User: The target is bacterial phage baseplate assembly protein W.

Target sequence: MSKPFLGIGVGFPINLDTKGDFQVAEYEESVRQSIVIILGTAKGERAMRPDFGCSIYDLVFEPNSPATAGKVSQAIQEALLFFEPRIDVIDVRVQSPIPEQMLVNIDYQVRATNNVFNLVYPFYLEGSAG

Starting minibinder: SLLKELVDVVEDAVEKIEDKDVKKKAKELRDEIKEAYKNIESKEDIVKFENLGYEFAYHLFQNGYKDLAMDTKESDLQVYRYYNN

All structures and binding outcomes here are computed, with no experiments behind them.

For the first step, say whether the binder swap Tyr58→Thr, in helix 3, is predicted to hurt or help binding.

Model: It hurts predicted binding badly. Tyr58 lies against the target's Gln33, Val36 and Ile37, whereas the threonine variant has no reliable bound arrangement. Threonine is probably too short to cover this partly hydrophobic stretch of helix. The starting design remains the current lead.

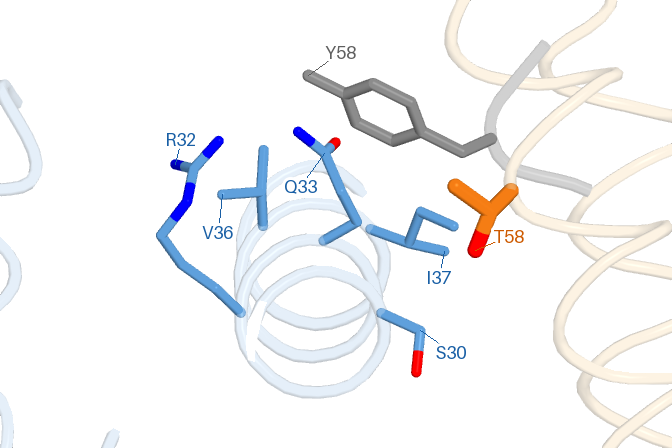
Binder swap Tyr58→Thr, with the old side chain gray, the new one orange, and target residues including Gln33, Val36 and Ile37 blue. Here and below, any dashes link polar atoms that lie close in one sampled model; the text goes by what most predictions agree on, which may be fewer bonds.

User: Is the Lys48→Arg variant worse at binding than the current lead?

Model: No, it is predicted to be equivalent. Lys48, in helix 3, makes no lasting target contact, and arginine only grazes the target's Gln23. Binder Asp67 stops resting against target Arg46, at no evident cost. Lysine stays.

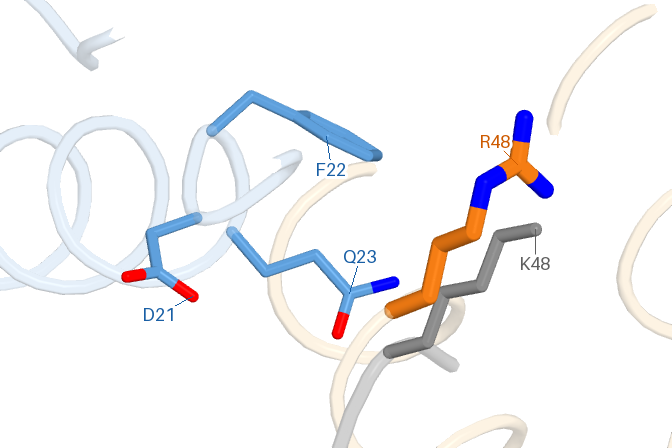
Lys48→Arg, with target Asp21, Phe22 and Gln23.

User: Should Leu77→Ala, in helix 4, be considered a downgrade?

Model: Yes, a large predicted downgrade. Leu77 nestles against the target's Phe83 and Pro85, and with alanine the binder cannot be placed with confidence. A lone methyl group likely leaves those nonpolar rings uncovered, so leucine stays.

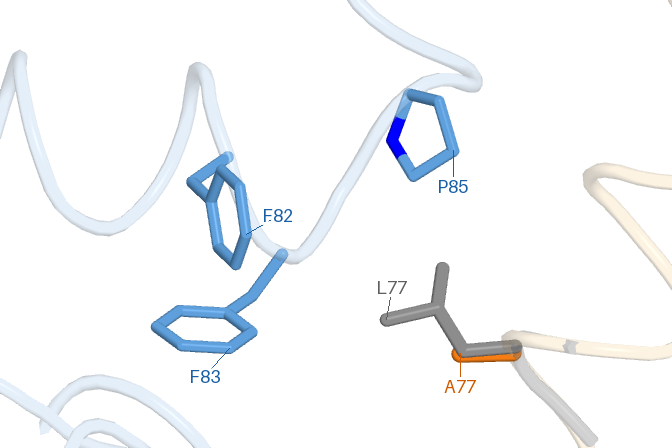
Leu77→Ala laid onto the current lead's pose, with target Phe82, Phe83 and Pro85.

User: Does Tyr58→Leu hurt or help?

Model: It hurts modelled binding severely and is dropped. Tyrosine's contacts with target Gln33, Val36 and Ile37 give way to an uncertain binding mode. Hydrophobicity alone seems insufficient here, perhaps because branched leucine lacks the reach and flat face of a ring.

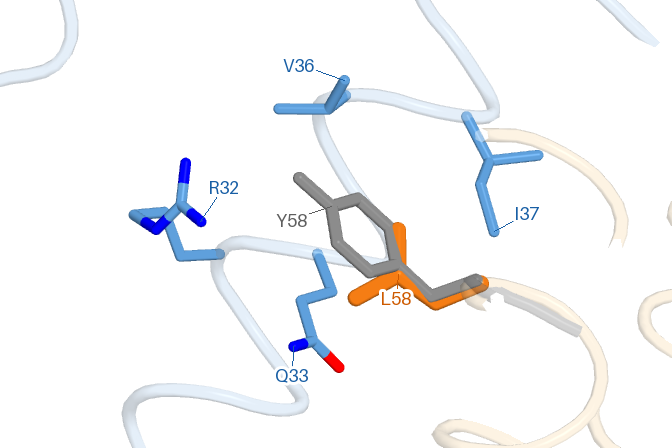
Tyr58→Leu laid onto the current lead's pose, with target Gln33, Val36 and Ile37.

User: Is the Glu44→Trp variant, changed early in helix 3, a worse binder?

Model: No, its computed binding is about the same. Glu44 brushes the target's Asn15 and Leu16, while tryptophan merely skims target Phe22, and binder Asn51 loses its packing against target Ser30. The large ring apparently finds nowhere to bury itself, and the swap is not kept.

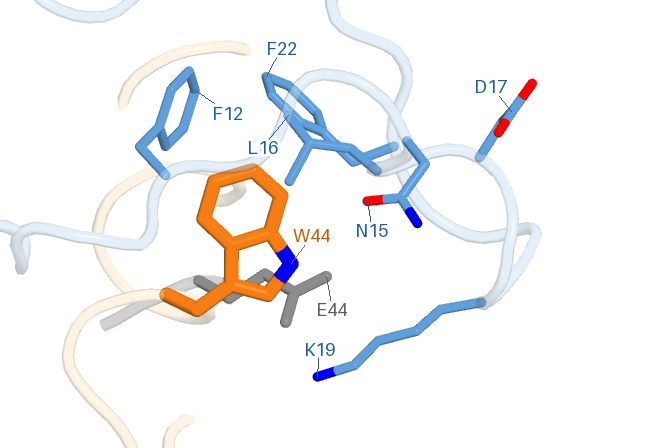
Glu44→Trp, with target Asn15, Leu16 and Phe22.

User: Would Glu44→Ser count as a downgrade?

Model: No, essentially a lateral move in the predictions, so the current lead stands. Serine trades glutamate's faint contacts for an equally faint one with target Pro13. Meanwhile, the target's Arg46 switches its salt bridge from binder Asp67 to Glu74, which suggests that it can use either acidic partner.

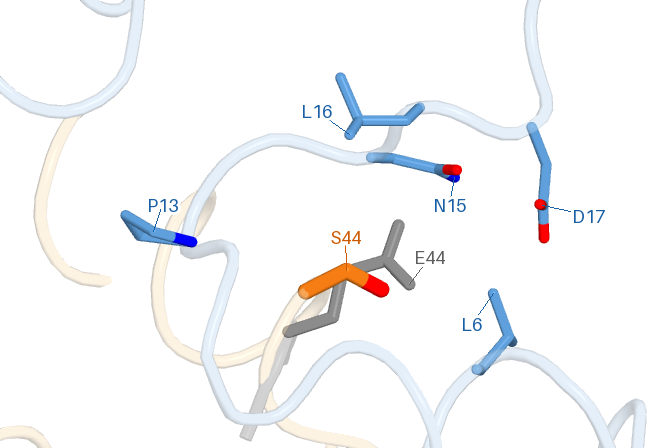
Glu44→Ser, with target Pro13, Asn15 and Leu16.

User: Say whether Tyr58→Gln hurts or helps.

Model: It hurts predicted binding greatly, and tyrosine stays. With glutamine, no dependable complex emerges. This flexible, polar side chain can form hydrogen bonds, but it probably cannot replace the broad surface that tyrosine lays over target Gln33, Val36 and Ile37.

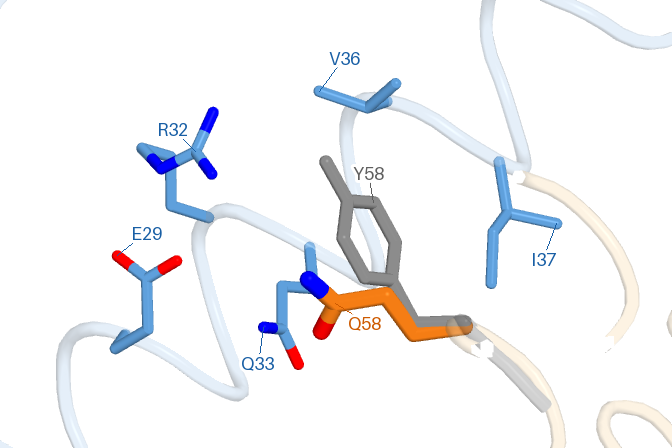
Tyr58→Gln laid onto the current lead's pose, with target Gln33, Val36 and Ile37.

User: Does Met70→Asp, in helix 4, bind worse than the current lead?

Model: Yes, it is predicted to be worse. Met70 fits against the target's Thr41, Arg46 and Phe52, whereas the aspartate variant's placement is uncertain. An acid might seem suited to a nearby arginine, but losing methionine's long nonpolar chain beside a phenylalanine probably outweighs any attraction. Methionine is retained.

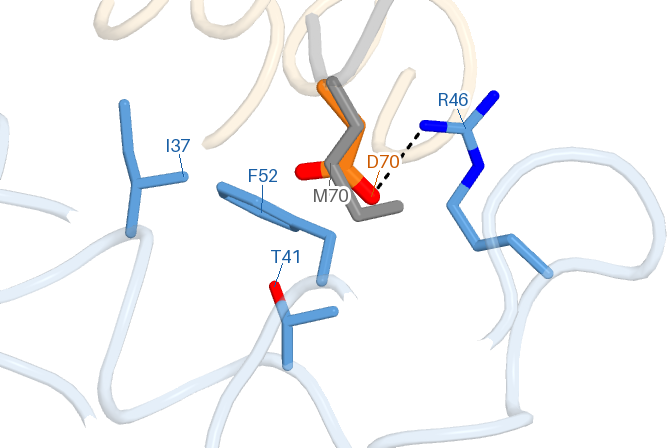
Met70→Asp, with target Thr41, Arg46 and Phe52.

User: Is Gln78→Glu, also in helix 4, a downgrade?

Model: No, it is modelled as a sideways move and is not adopted. Neither side chain holds a steady contact with the target. The binder shifts, and target Arg46 again pairs with binder Glu74 in place of Asp67, without a clear benefit.

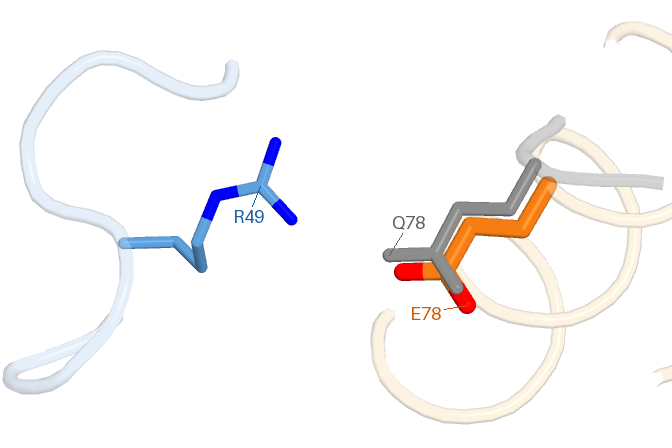
Gln78→Glu, with target Arg49.

User: In the next step, does Asn51→Ile, in helix 3, hurt or help?

Model: It helps predicted binding by a wide margin and gives a new current lead. Asn51 sits against the target's Tyr27 and Ser30 and hydrogen-bonds to that serine. Isoleucine keeps both neighbors but gives up the bond, and the salt bridge from binder Asp67 to target Arg46 also goes. A nonpolar side chain likely suits the tyrosine ring better and costs less to remove from water than an amide.

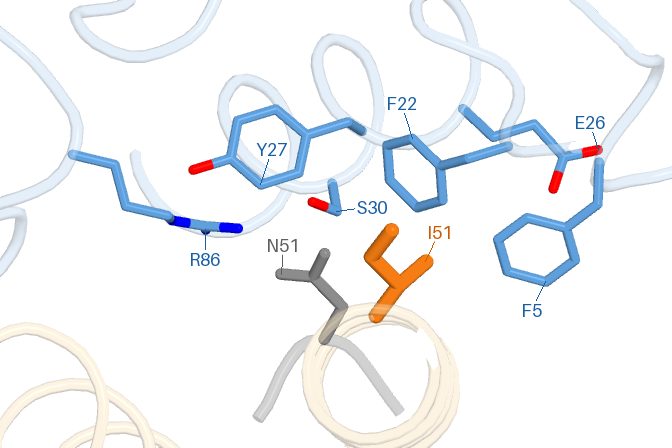
Asn51→Ile, with target Glu26, Tyr27 and Ser30.

User: With Ile51 in place, is the Phe61→Val variant worse?

Model: Yes, its expected binding is far worse. Phe61, in helix 3, covers target Ile37 and Gly40, and valine leaves the binder without a convincing pose. Glycine has no side chain, so covering it plausibly takes a large partner that reaches the target's backbone. Phenylalanine stays.

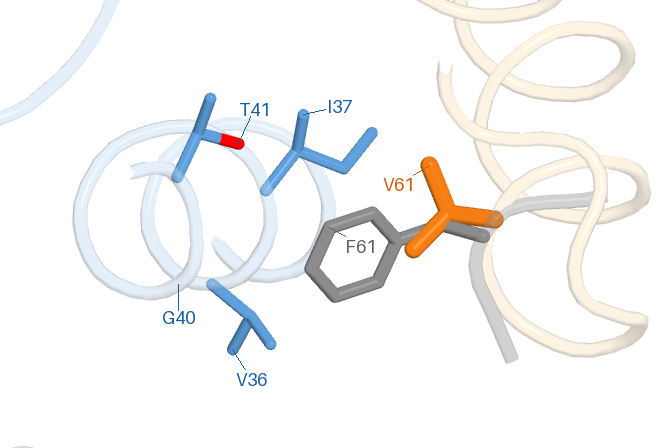
Phe61→Val, with target Val36, Ile37 and Gly40.

User: Should Glu74→Met, in helix 4, be considered a downgrade?

Model: No, a predicted upgrade, and it is carried forward. In the current lead, Glu74 touches target Arg49 and forms a salt bridge with it. Methionine loses the charge pairing but still lies along that arginine, and it also reaches target Phe52 and Phe83. Covering those rings seems to outweigh both the lost bridge and binder Met70's lost contact with target Thr41.

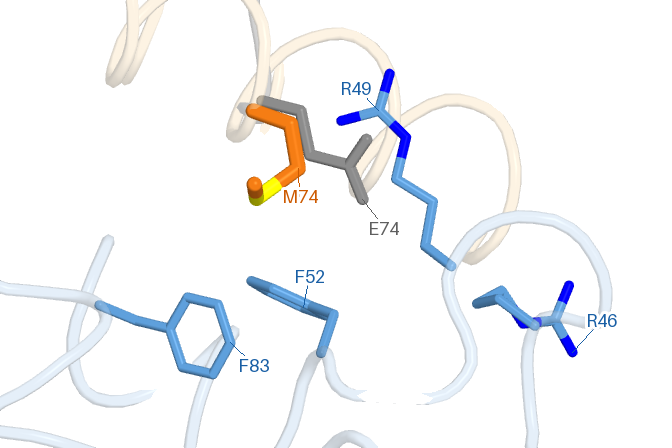
Glu74→Met, with target Arg49, Phe52 and Phe83.

User: Say whether Ile51→Tyr hurts or helps.

Model: It hurts computed binding sharply, so isoleucine stays. Ile51 now meets the target's Glu26, Tyr27 and Ser30, and the replacement loses touch with Tyr27 while keeping the others. The bulky ring probably cannot settle where compact isoleucine fits.

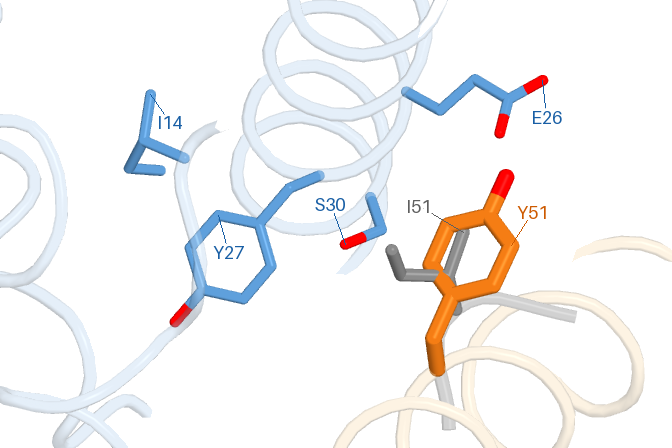
Ile51→Tyr, with target Glu26, Tyr27 and Ser30.

User: Is Phe61→Tyr worse than the current lead?

Model: Yes, it is predicted to bind worse and is set aside. Both rings rest on target Ile37 and Gly40, and the variant even adds a salt bridge between binder Asp71 and target Arg49. The contacts do not explain the decline, though partly burying the added hydroxyl could be costly.

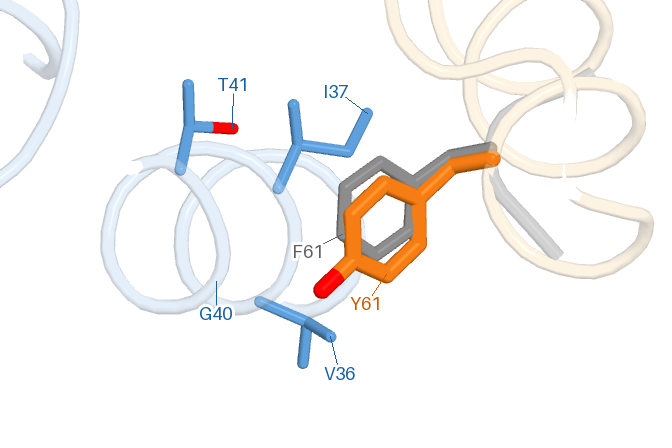
Phe61→Tyr, with target Ile37, Gly40 and Thr41.

User: Would Lys73→Ala, in helix 4, be a downgrade?

Model: No, a modelled upgrade, and it joins the current lead. Lys73 presses against target Ser34, Ile38 and Phe52, hydrogen-bonding to Ser34 and the backbone of target Phe83. Alanine only grazes target Ile37 and Phe52. Elsewhere, binder Phe61 gains contact with target Val36 and binder Asp71 pairs with target Arg46, although binder Asp67 comes near the like-charged target Glu45. Burying lysine's charge may cost more than its bonds repay, and a smaller residue may let its neighbors settle closer.

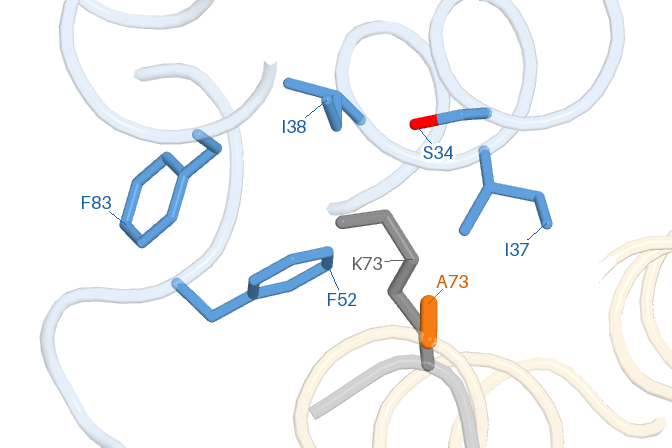
Lys73→Ala, with target Ser34, Ile37, Ile38, Phe52 and Phe83.

User: Does Glu44→Lys hurt or help?

Model: Neither, according to the predictions. Glu44 now leans on target Pro13, while lysine has no consistent partner. Tolerance of a charge reversal suggests that this position contributes little. Glutamate remains.

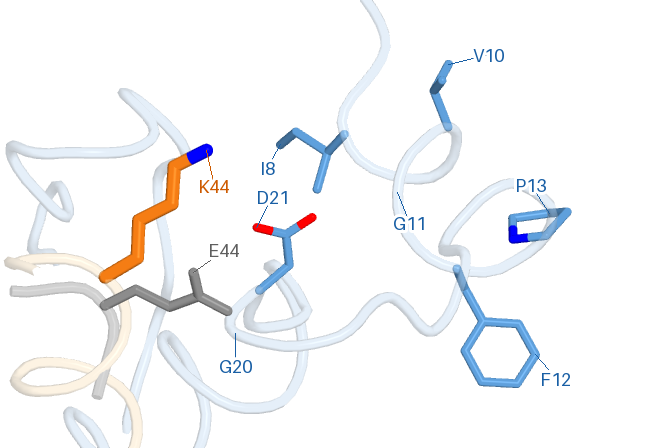
Glu44→Lys, with target Phe12, Pro13 and Asp21.

User: Is the Glu55→His variant, changed in helix 3, worse at binding?

Model: No, it is computed to be equivalent and is not kept. Glu55 scarcely reaches target Gln33, whereas histidine hydrogen-bonds to target Glu26 and Gln33 and rests against Ser30. These new bonds may simply replace ones to water, leaving little net gain.

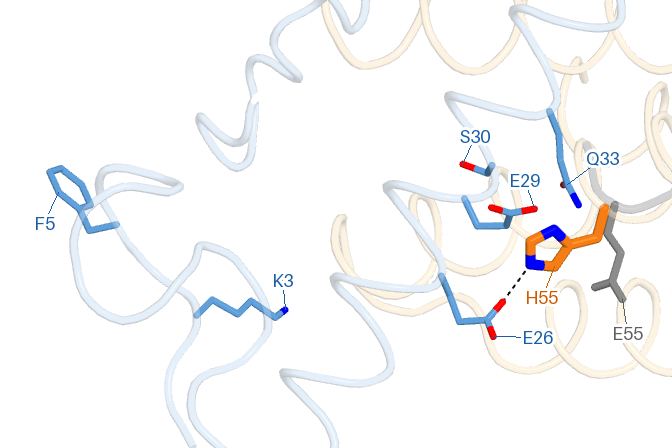
Glu55→His, with target Glu26, Ser30 and Gln33.

User: Should Tyr58→Phe count as a downgrade?

Model: No, essentially a lateral move in predicted binding, so tyrosine stays. Phenylalanine still covers target Gln33, Val36 and Ile37 but lacks the hydrogen bond that Tyr58 now makes to target Arg32. Binder Asp67 gains a salt bridge to target Arg46, and binder Phe61 loses contact with target Val36. Taken with threonine, leucine and glutamine, this implies that the ring matters more than the hydroxyl.

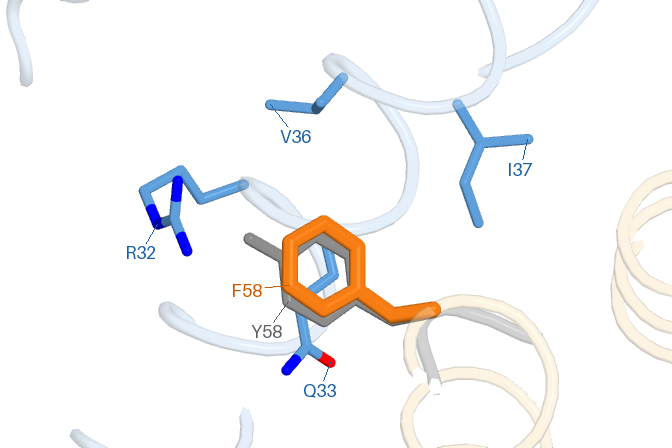
Tyr58→Phe, with target Arg32, Gln33, Val36 and Ile37.

User: Which design ranks best overall?

Model: The one carrying Asn51→Ile, Glu74→Met and Lys73→Ala. Its predicted binding is far better than the starting design's, and its interface is modelled with confidence.

Its sequence: SLLKELVDVVEDAVEKIEDKDVKKKAKELRDEIKEAYKNIESKEDIVKFEILGYEFAYHLFQNGYKDLAMDTAMSDLQVYRYYNN

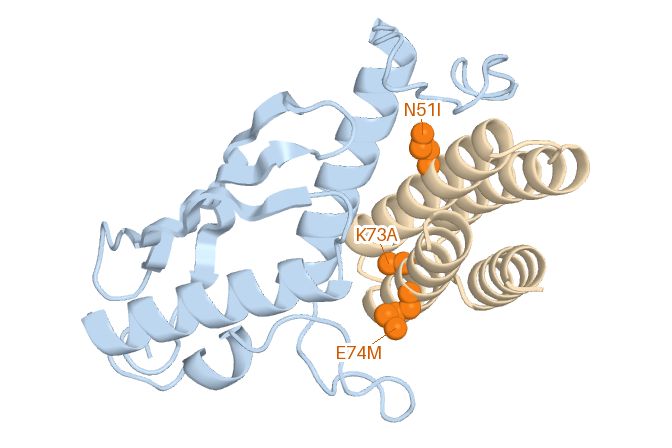
The whole final complex, with the target pale blue, the binder pale orange, and side chains that differ from the start as orange spheres.

User: What does this target want from a binder?

Model: The predictions favor a closely fitted, largely nonpolar face on binder helices 3 and 4. On helix 3, that means compact isoleucine at 51 against target Tyr27, an aromatic ring at 58 over target Gln33, Val36 and Ile37, and phenylalanine at 61 over target Ile37 and Gly40. On helix 4, they favor methionines at 70 and 74 around target Phe52, small alanine at 73, and leucine at 77 against target Phe83 and Pro85.

Binder Tyr54 and Tyr80 also contact target Arg86, and binder Asp71 pairs with target Arg46 and Arg49, but no swap tests their importance. The swaps at binder positions 44, 48, 55 and 78 make little predicted difference.

The predictions argue against losing the ring at 58 or 61, shrinking 77, placing tyrosine at 51 or 61, and having aspartate at 70, lysine at 73 or glutamate at 74. Here they tend to reward well-matched nonpolar surfaces more than extra hydrogen bonds or salt bridges.